Designing a minibinder against a bacterial cytoplasmic protein

Target, a bacterial cytoplasmic protein or one domain of it: MKKIVFLLEEPSMKVLLDNLLPRLLSSLEIDTSEVSFKTIPHEGKQDLEKSIPRKLRAWREPGVRFIIVRDQDGADCIRLKKRLYQLCVDAGRDDSVVRIACNELESWFLGDLGAVAAAYNKPEIARLKNKAKFREPDNLSNAAQELKRLIPRYQKLKGARLIAPYIDYRRNHSNSFLILVEGIVRAIGSWR

Starting binder: MEKEKDYAKNAYFYVRLIKALFPDISEEVSRKLDSLAREAQKGGRNITPEEFFLELYNVVRKSQ

Predicted starting complex, target first:
Amino acid sequence: MKKIVFLLEEPSMKVLLDNLLPRLLSSLEIDTSEVSFKTIPHEGKQDLEKSIPRKLRAWREPGVRFIIVRDQDGADCIRLKKRLYQLCVDAGRDDSVVRIACNELESWFLGDLGAVAAAYNKPEIARLKNKAKFREPDNLSNAAQELKRLIPRYQKLKGARLIAPYIDYRRNHSNSFLILVEGIVRAIGSWR
Amino acid sequence: MEKEKDYAKNAYFYVRLIKALFPDISEEVSRKLDSLAREAQKGGRNITPEEFFLELYNVVRKSQ
Repeated sequence: MKKIVFLLEEPSMKVLLDNLLPRLLSSLEIDTSEVSFKTIPHEGKQDLEKSIPRKLRAWREPGVRFIIVRDQDGADCIRLKKRLYQLCVDAGRDDSVVRIACNELESWFLGDLGAVAAAYNKPEIARLKNKAKFREPDNLSNAAQELKRLIPRYQKLKGARLIAPYIDYRRNHSNSFLILVEGIVRAIGSWR
Repeated sequence: MEKEKDYAKNAYFYVRLIKALFPDISEEVSRKLDSLAREAQKGGRNITPEEFFLELYNVVRKSQ
């Protein structure tokens, strides 16, 4: 059995992944006895980055692989990904995967306005998918603020709980989300 | 650092991944994806494996 451990910048990422991962395994026809997931949320980027070397060095289970997920949060995406990957290499885990939410987690939600519309029972929101800024949600400098403009009552953790069940990777416009999906499959390695 | 400069082997991996994510694509789209992987094998394009995955994804999304 392969084990994949996600080190996540914040709890909303855990809510999303706990919903997404079973559906992804089903789509790939992967038996749940072949792969297990553990999702570990953190309290921001500093907590995550201190945790990476500790957890990667200390993890005693054989056959484990790590996926690091962090918001871009205005950083240079290439430099950030390289720096986080180097932390994993220095901890002895050069098979780790690093993925960045560009610019932040809410870009992934805005990449699927159908999911947002369904979560809040506001079908008019789905019609905004053709607007230029929502065709490239990773380019939004403040995706959380954009989402709150559409849904004034949006709150990060509650929003993730409401939206995550409707997120569909087959229609998401966020390239960083699609690259996360690719990274998960690559971490699983060979599948049927 | 993820050092995958030669993506020829990865090109067919990504076609297989896209077909798994979209099991209902037409034979025409499927052949298009295979053609893209074959072209990628011929010569090194200056793109990352992730960029190639997104290219394939967009072929399928535009067909729907």

Every structure and binding effect here is computed, and none is measured.

1. The binder's Glu2 has no steady contact, Leu21 rests on target Tyr169, and Tyr57 touches target Arg170 and Leu178 while hydrogen-bonding to the backbone from Tyr169 to Asn172. Would E2R + L21Y + Y57F hurt binding? Result: Yes, it is predicted to hurt badly. Tyr21 adds target Leu28, but Phe57 lacks the hydroxyl for those backbone bonds, a plausible cost.

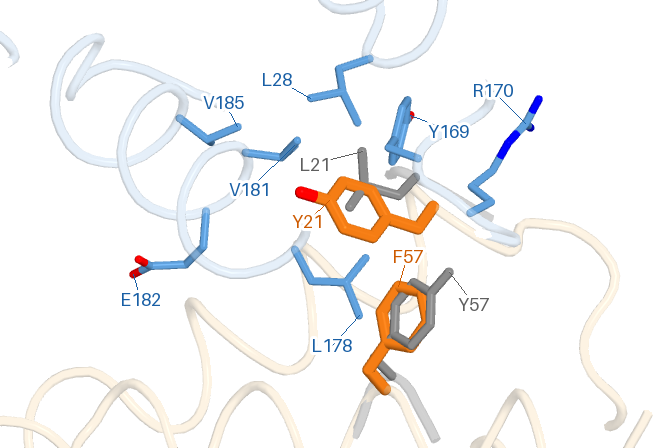
Y57F and L21Y near target Leu28, Tyr169, Arg170 and Leu178, with old side chains gray, new ones orange and target residues blue. Here and below, any dashes link polar atoms that lie close in one sampled model; the description keeps to bonds found in a majority of the models.

2. Binder Leu21 touches target Tyr169, while Lys42 has no lasting partner. Does the binder hold better with L21K + K42A? Result: No, far worse in the prediction. No reliable pose emerges, so contacts cannot explain the loss.

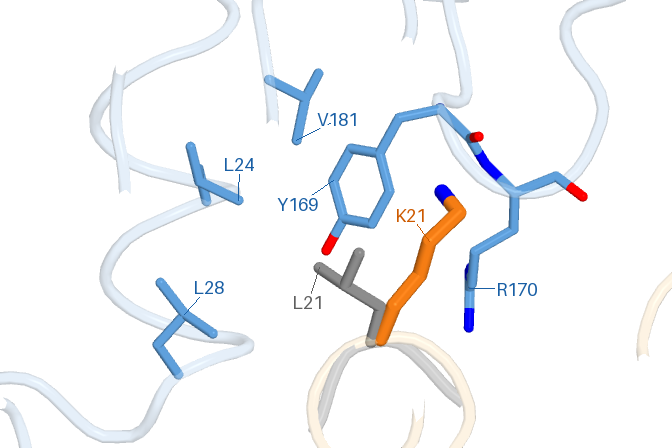
L21K, overlaid on the earlier pose, near target Leu28, Tyr169 and Arg170.

3. Binder Ala20 lies against target Trp191, and Pro49 makes no steady contact. Does A20N + P49G push affinity up or down? Result: Up, as modelled, making this the running best. Asn20 still meets Trp191, Gly49 has no partner, and binder Arg61 now leans on target His173. These small changes do not clearly explain the gain.

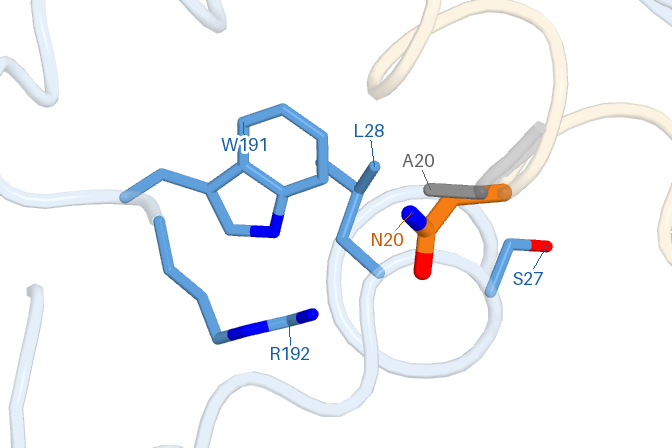
A20N near target Ser27, Leu28, Trp191 and Arg192.

4. Binder Leu21 touches target Tyr169, Phe22 touches Arg170, and Tyr57 bonds to that loop's backbone. Would L21F + F22Y + Y57E weaken binding? Result: Yes, a large loss is predicted. The binder shifts, and although Phe21 adds target Leu178 and Val181, Tyr22 loses contact and Glu57 only grazes the surface. Losing Tyr57's ring and bonds may outweigh the new packing.

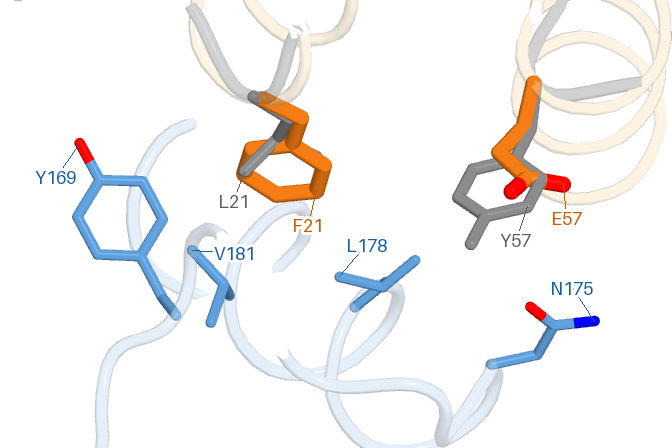
Y57E and L21F, with the old binder overlaid on the new pose, near target Tyr169, Asn175, Leu178 and Val181.

5. Binder Leu17 sits against target Glu182, Val185 and Trp191, while Ile47 has no regular contact. Is binding better with L17I + I47L? Result: No, it is predicted to be about the same. Ile17 keeps Val185 and trades the others for target Leu28, perhaps an even exchange.

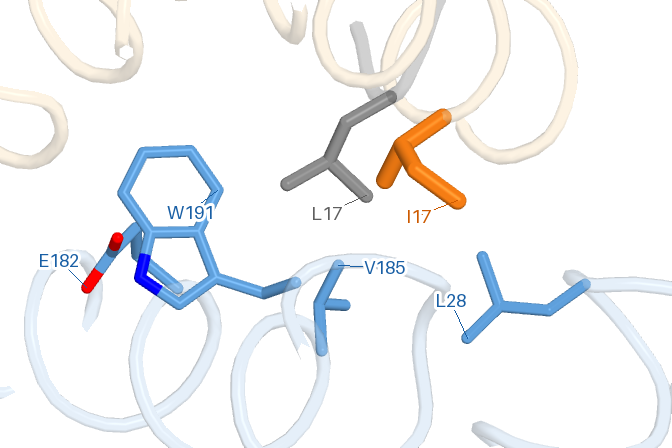
L17I near target Leu28, Glu182, Val185 and Trp191.

6. Binder Phe53 covers target Leu178 and Glu182, and Arg61 hydrogen-bonds to His173 and the Asn172 backbone. Which way does F53L + R61L move affinity? Result: Sharply down, in the model. Leu53 keeps both neighbors, but Leu61 loses its hold. The missing hydrogen bonds or the smaller side chain at 53 could be responsible.

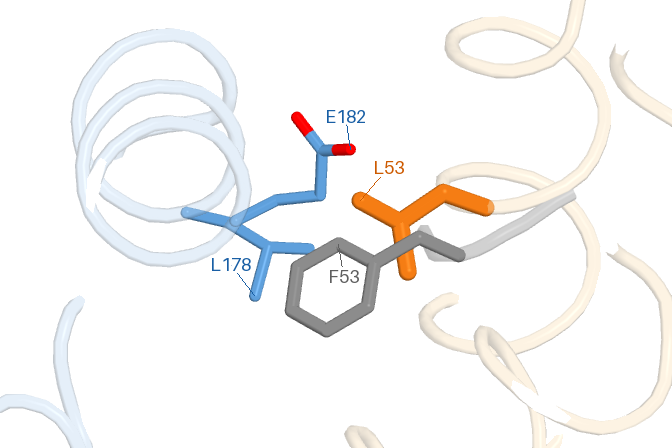
F53L near target Leu178 and Glu182.

7. Binder Glu50 forms salt bridges with target Lys81 and Arg99, touches Ile179 and lies near the like-charged Glu182. Arg61 holds target Asn172 and His173. Would E50K + R61E hurt? Result: Yes, severely, by prediction. The model finds no dependable pose. Lys50 would face positive charges, a likely problem, though both reversals may matter.

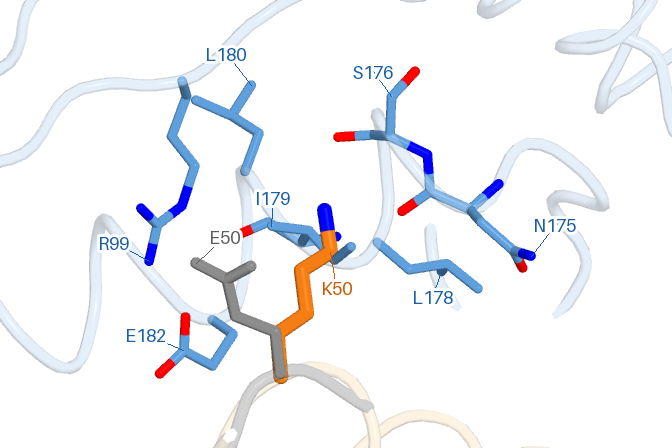
E50K, overlaid on the earlier pose, near target Arg99, Ile179 and Glu182.

8. Binder Asn10 has no steady partner, and Leu17 meets target Glu182, Val185 and Trp191. Does N10G + L17V improve binding? Result: Yes, it is predicted to be better, and becomes the running best. Val17 keeps only Val185, while binder Asn20 leaves Trp191 to bond with target Leu28's backbone, and Phe13 reaches Gly189. A smaller side chain may let the helix settle, though Gly10 could contribute.

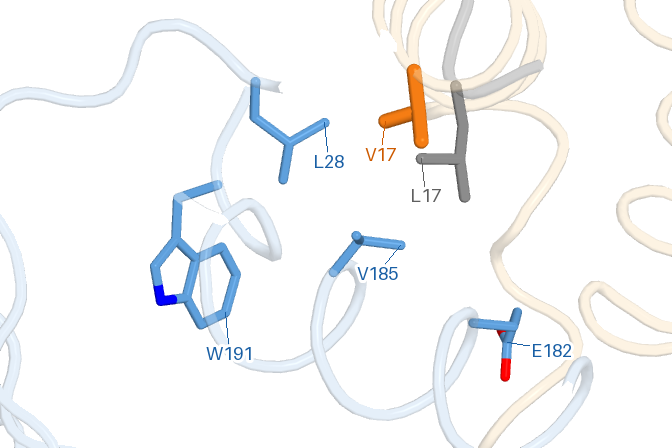
L17V near target Leu28, Glu182, Val185 and Trp191.

9. Binder Lys3 pairs with target Asp94, while Tyr12 makes no stable contact. Does K3N + Y12D raise or lower affinity? Result: Neither, the prediction suggests. Asn3 only brushes target Arg186 and Asp12 finds no partner, so the Asp94 salt bridge seems dispensable here.

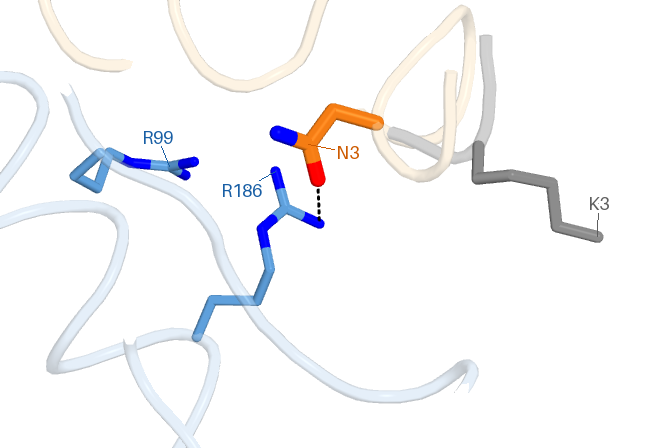
K3N, with the old binder overlaid on the new pose, near target Arg99 and Arg186.

10. Binder Leu21 touches target Leu28 and Tyr169, and Tyr57 bonds to the backbone from Tyr169 to Arg171. Would L21R + Y57F impair binding? Result: Yes, a steep drop is predicted. Arg21 merely skims Tyr169 and Arg170, Phe57 keeps only target Leu178, and binder Asn20 lets go of Leu28. Neither new residue bonds to the loop's backbone, which may explain the drop.

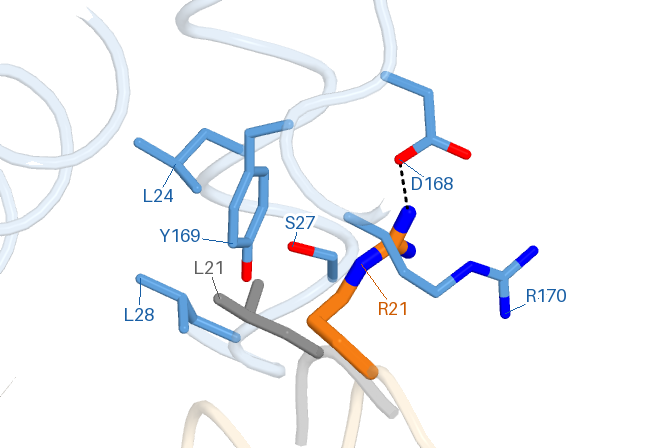
L21R near target Leu28, Tyr169 and Arg170.

11. Binder Tyr12 and Val60 have no steady partners, and Leu21 rests on target Leu28 and Tyr169. Does the binder hold better with Y12D + L21R + V60A? Result: Yes, better as computed, and this becomes the running best. In a shifted pose, Arg21 bonds to the backbone of target Tyr169 and Asn172 and lies along Arg170 and Leu178. Binder Asp12, Glu2 and Asp6 gain salt bridges to target Arg192, Arg186 and Arg65, respectively. Neither Y12D nor L21R brought a gain in its earlier pairing, so the benefit probably depends on the combination.

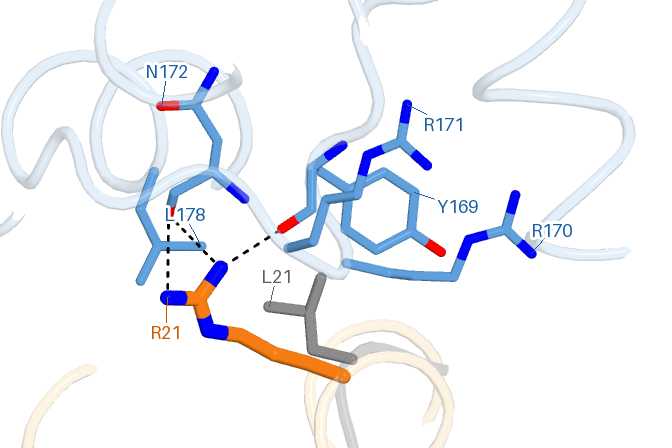
L21R, with the old binder overlaid on the new pose, near target Tyr169, Arg170, Asn172 and Leu178.

12. Binder Asn20 hydrogen-bonds to target Tyr169 and the Ser27 backbone, while Glu50 pairs with Lys81. Does N20H + E50F send affinity up or down? Result: Far down, by prediction. No trustworthy pose remains. Rings may fit these polar sites poorly, and Phe50 cannot form a salt bridge.

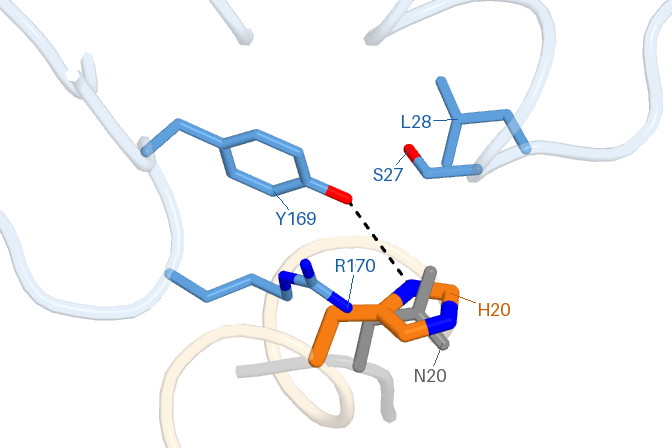
N20H near target Ser27, Leu28, Tyr169 and Arg170.

13. Binder Lys9 grazes target Gly189, Ser190 and Arg192, Asp12 pairs with Arg192, and Leu54 sits on Ile179. Would K9I + D12G + L54K hurt? Result: Yes, it is expected to hurt greatly. Ile9 remains marginal, Gly12 loses the salt bridge, and Lys54 hardly reaches Ile179. Both the lost charge pair and the weaker hydrophobic packing probably matter.

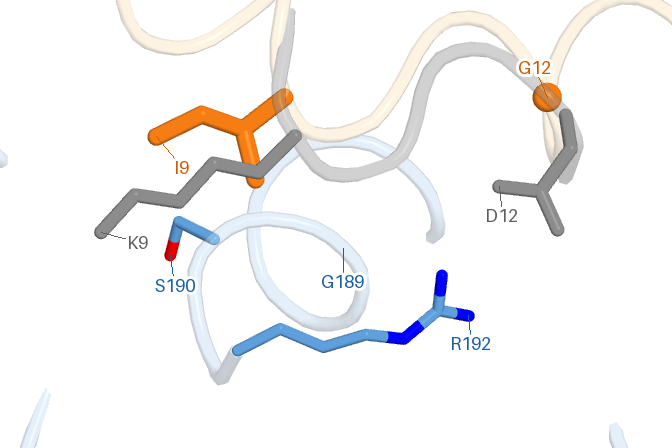
K9I and D12G near target Gly189, Ser190 and Arg192.

14. Binder Glu2 pairs with target Arg99 and Arg186, touches Tyr85 and bonds to Val98's backbone. Val17 nestles against target Leu28, Tyr169 and Val181. Is binding better with E2F + V17I? Result: No, it is predicted to be much worse. Ile17 adds target Val185, but Phe2 only rests on Arg186, and binder Lys3 and Asp6 lose salt bridges. Disruption of this charged network is the likelier cause.

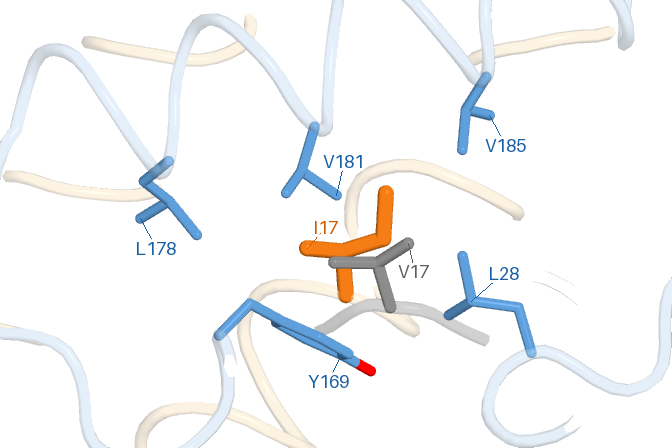
V17I near target Leu28, Tyr169, Val181 and Val185.

15. Binder Met1 brushes target Tyr85, and Arg16 bonds to the backbone of Leu28 and Glu29, close to the like-charged Arg192. Where does M1F + R16F take affinity? Result: Steeply down, as modelled. Phe1's backbone bonds to Tyr85, and Phe16 touches Leu28 and Arg192. However, Arg16's hydrogen bonds vanish, as do salt bridges from binder Asp6 and Asp12, and packing apparently cannot replace them.

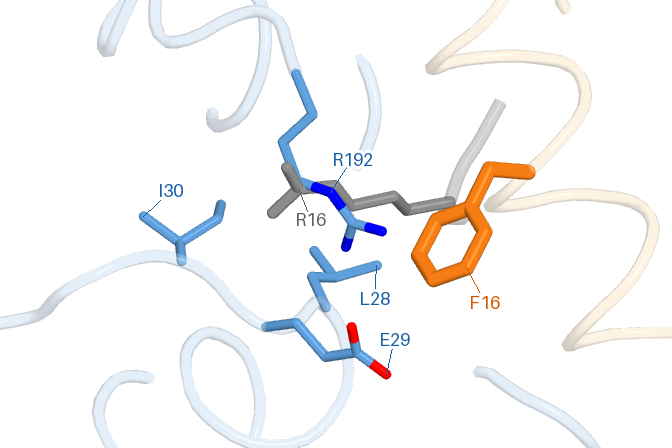
R16F near target Leu28, Glu29, Ile30 and Arg192.

16. Binder Arg21 bonds to the backbone of target Tyr169 and Asn172, and Phe53 covers Leu178 and Glu182. Would R21K + F53V weaken binding? Result: Yes, heavily, in the prediction. The pose becomes unreliable. Lysine may not reproduce arginine's spread of hydrogen bonds, and valine offers less surface than phenylalanine.

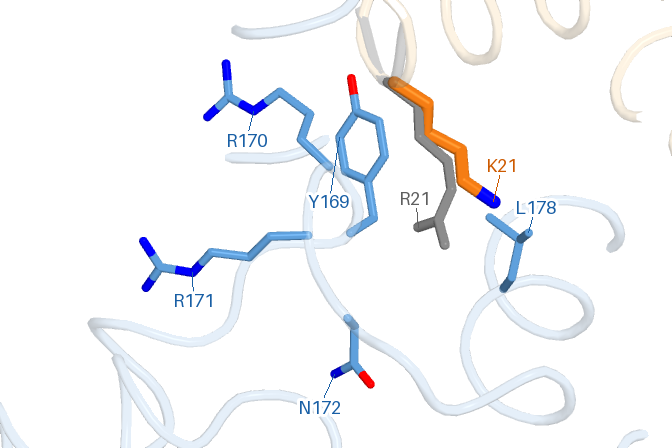
R21K, overlaid on the earlier pose, near target Tyr169, Arg170, Asn172 and Leu178.

17. Binder Asp6 pairs with target Arg65 and Arg186, while Gly10 skims Gly189 and Arg192. Does D6A + G10A improve binding? Result: No, the computed binding is far worse. The binder moves, Ala10 meets target Gly189 and Trp191, and binder Glu2 loses its hold on target Tyr85, Val98 and Arg99. Removing Asp6's charge or crowding position 10 could have dislodged this segment.

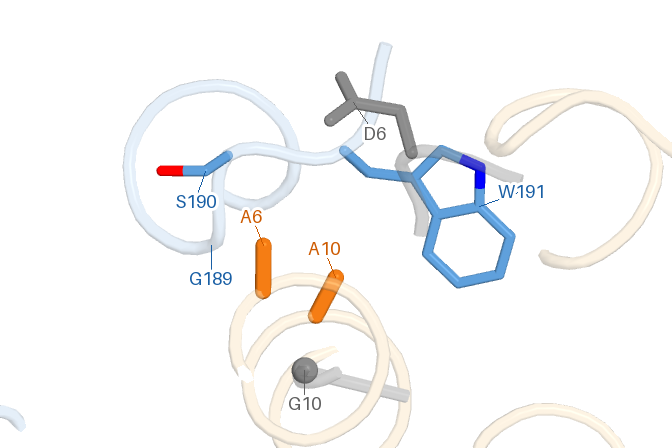
D6A and G10A, with the old binder overlaid on the new pose, near target Gly189, Ser190 and Trp191.

The overall best is the design from trial 11, carrying N10G + Y12D + L17V + A20N + L21R + P49G + V60A. It is predicted to bind far better than the start, with a confidently modelled interface.

Final binder: MEKEKDYAKGADFYVRVIKNRFPDISEEVSRKLDSLAREAQKGGRNITGEEFFLELYNVARKSQ

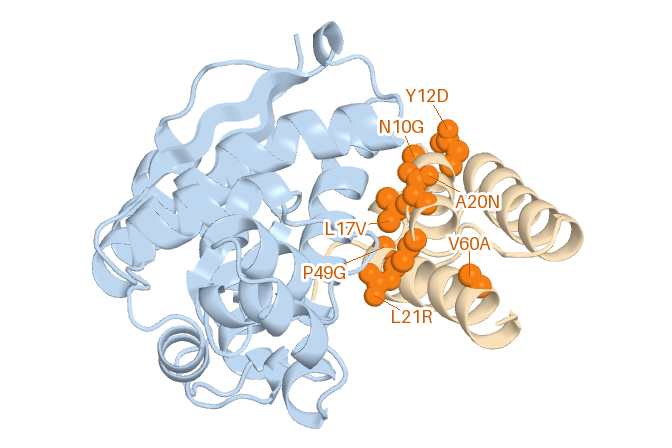
The final complex, with the target pale blue, the binder pale orange and side chains that differ from the start as orange spheres.

Since swaps always came in groups, individual preferences are inferences. The predictions favor acidic binder residues facing the target's positive charges: Glu2 at Arg99 and Arg186, Asp6 at Arg65 and Arg186, Asp12 at Arg192, and Glu50 at Lys81. They also favor hydrogen-bond donors for the target's loop backbones and nearby helix end, with binder Arg16 at Leu28 and Glu29, Asn20 at Ser27, and Arg21 at Tyr169 and Asn172.

The favored packing puts binder Phe13 and Tyr14 around target Val185, a compact Val17 against Leu28, Tyr169 and Val181, and Phe53, Leu54 and Tyr57 over Leu178 and Ile179. The predictions argue against removing the interface acids, trading hydrogen-bonding side chains for hydrophobic ones, placing lysine at binder positions 21, 50 or 54, shrinking Phe53, or replacing Tyr57 or Arg61.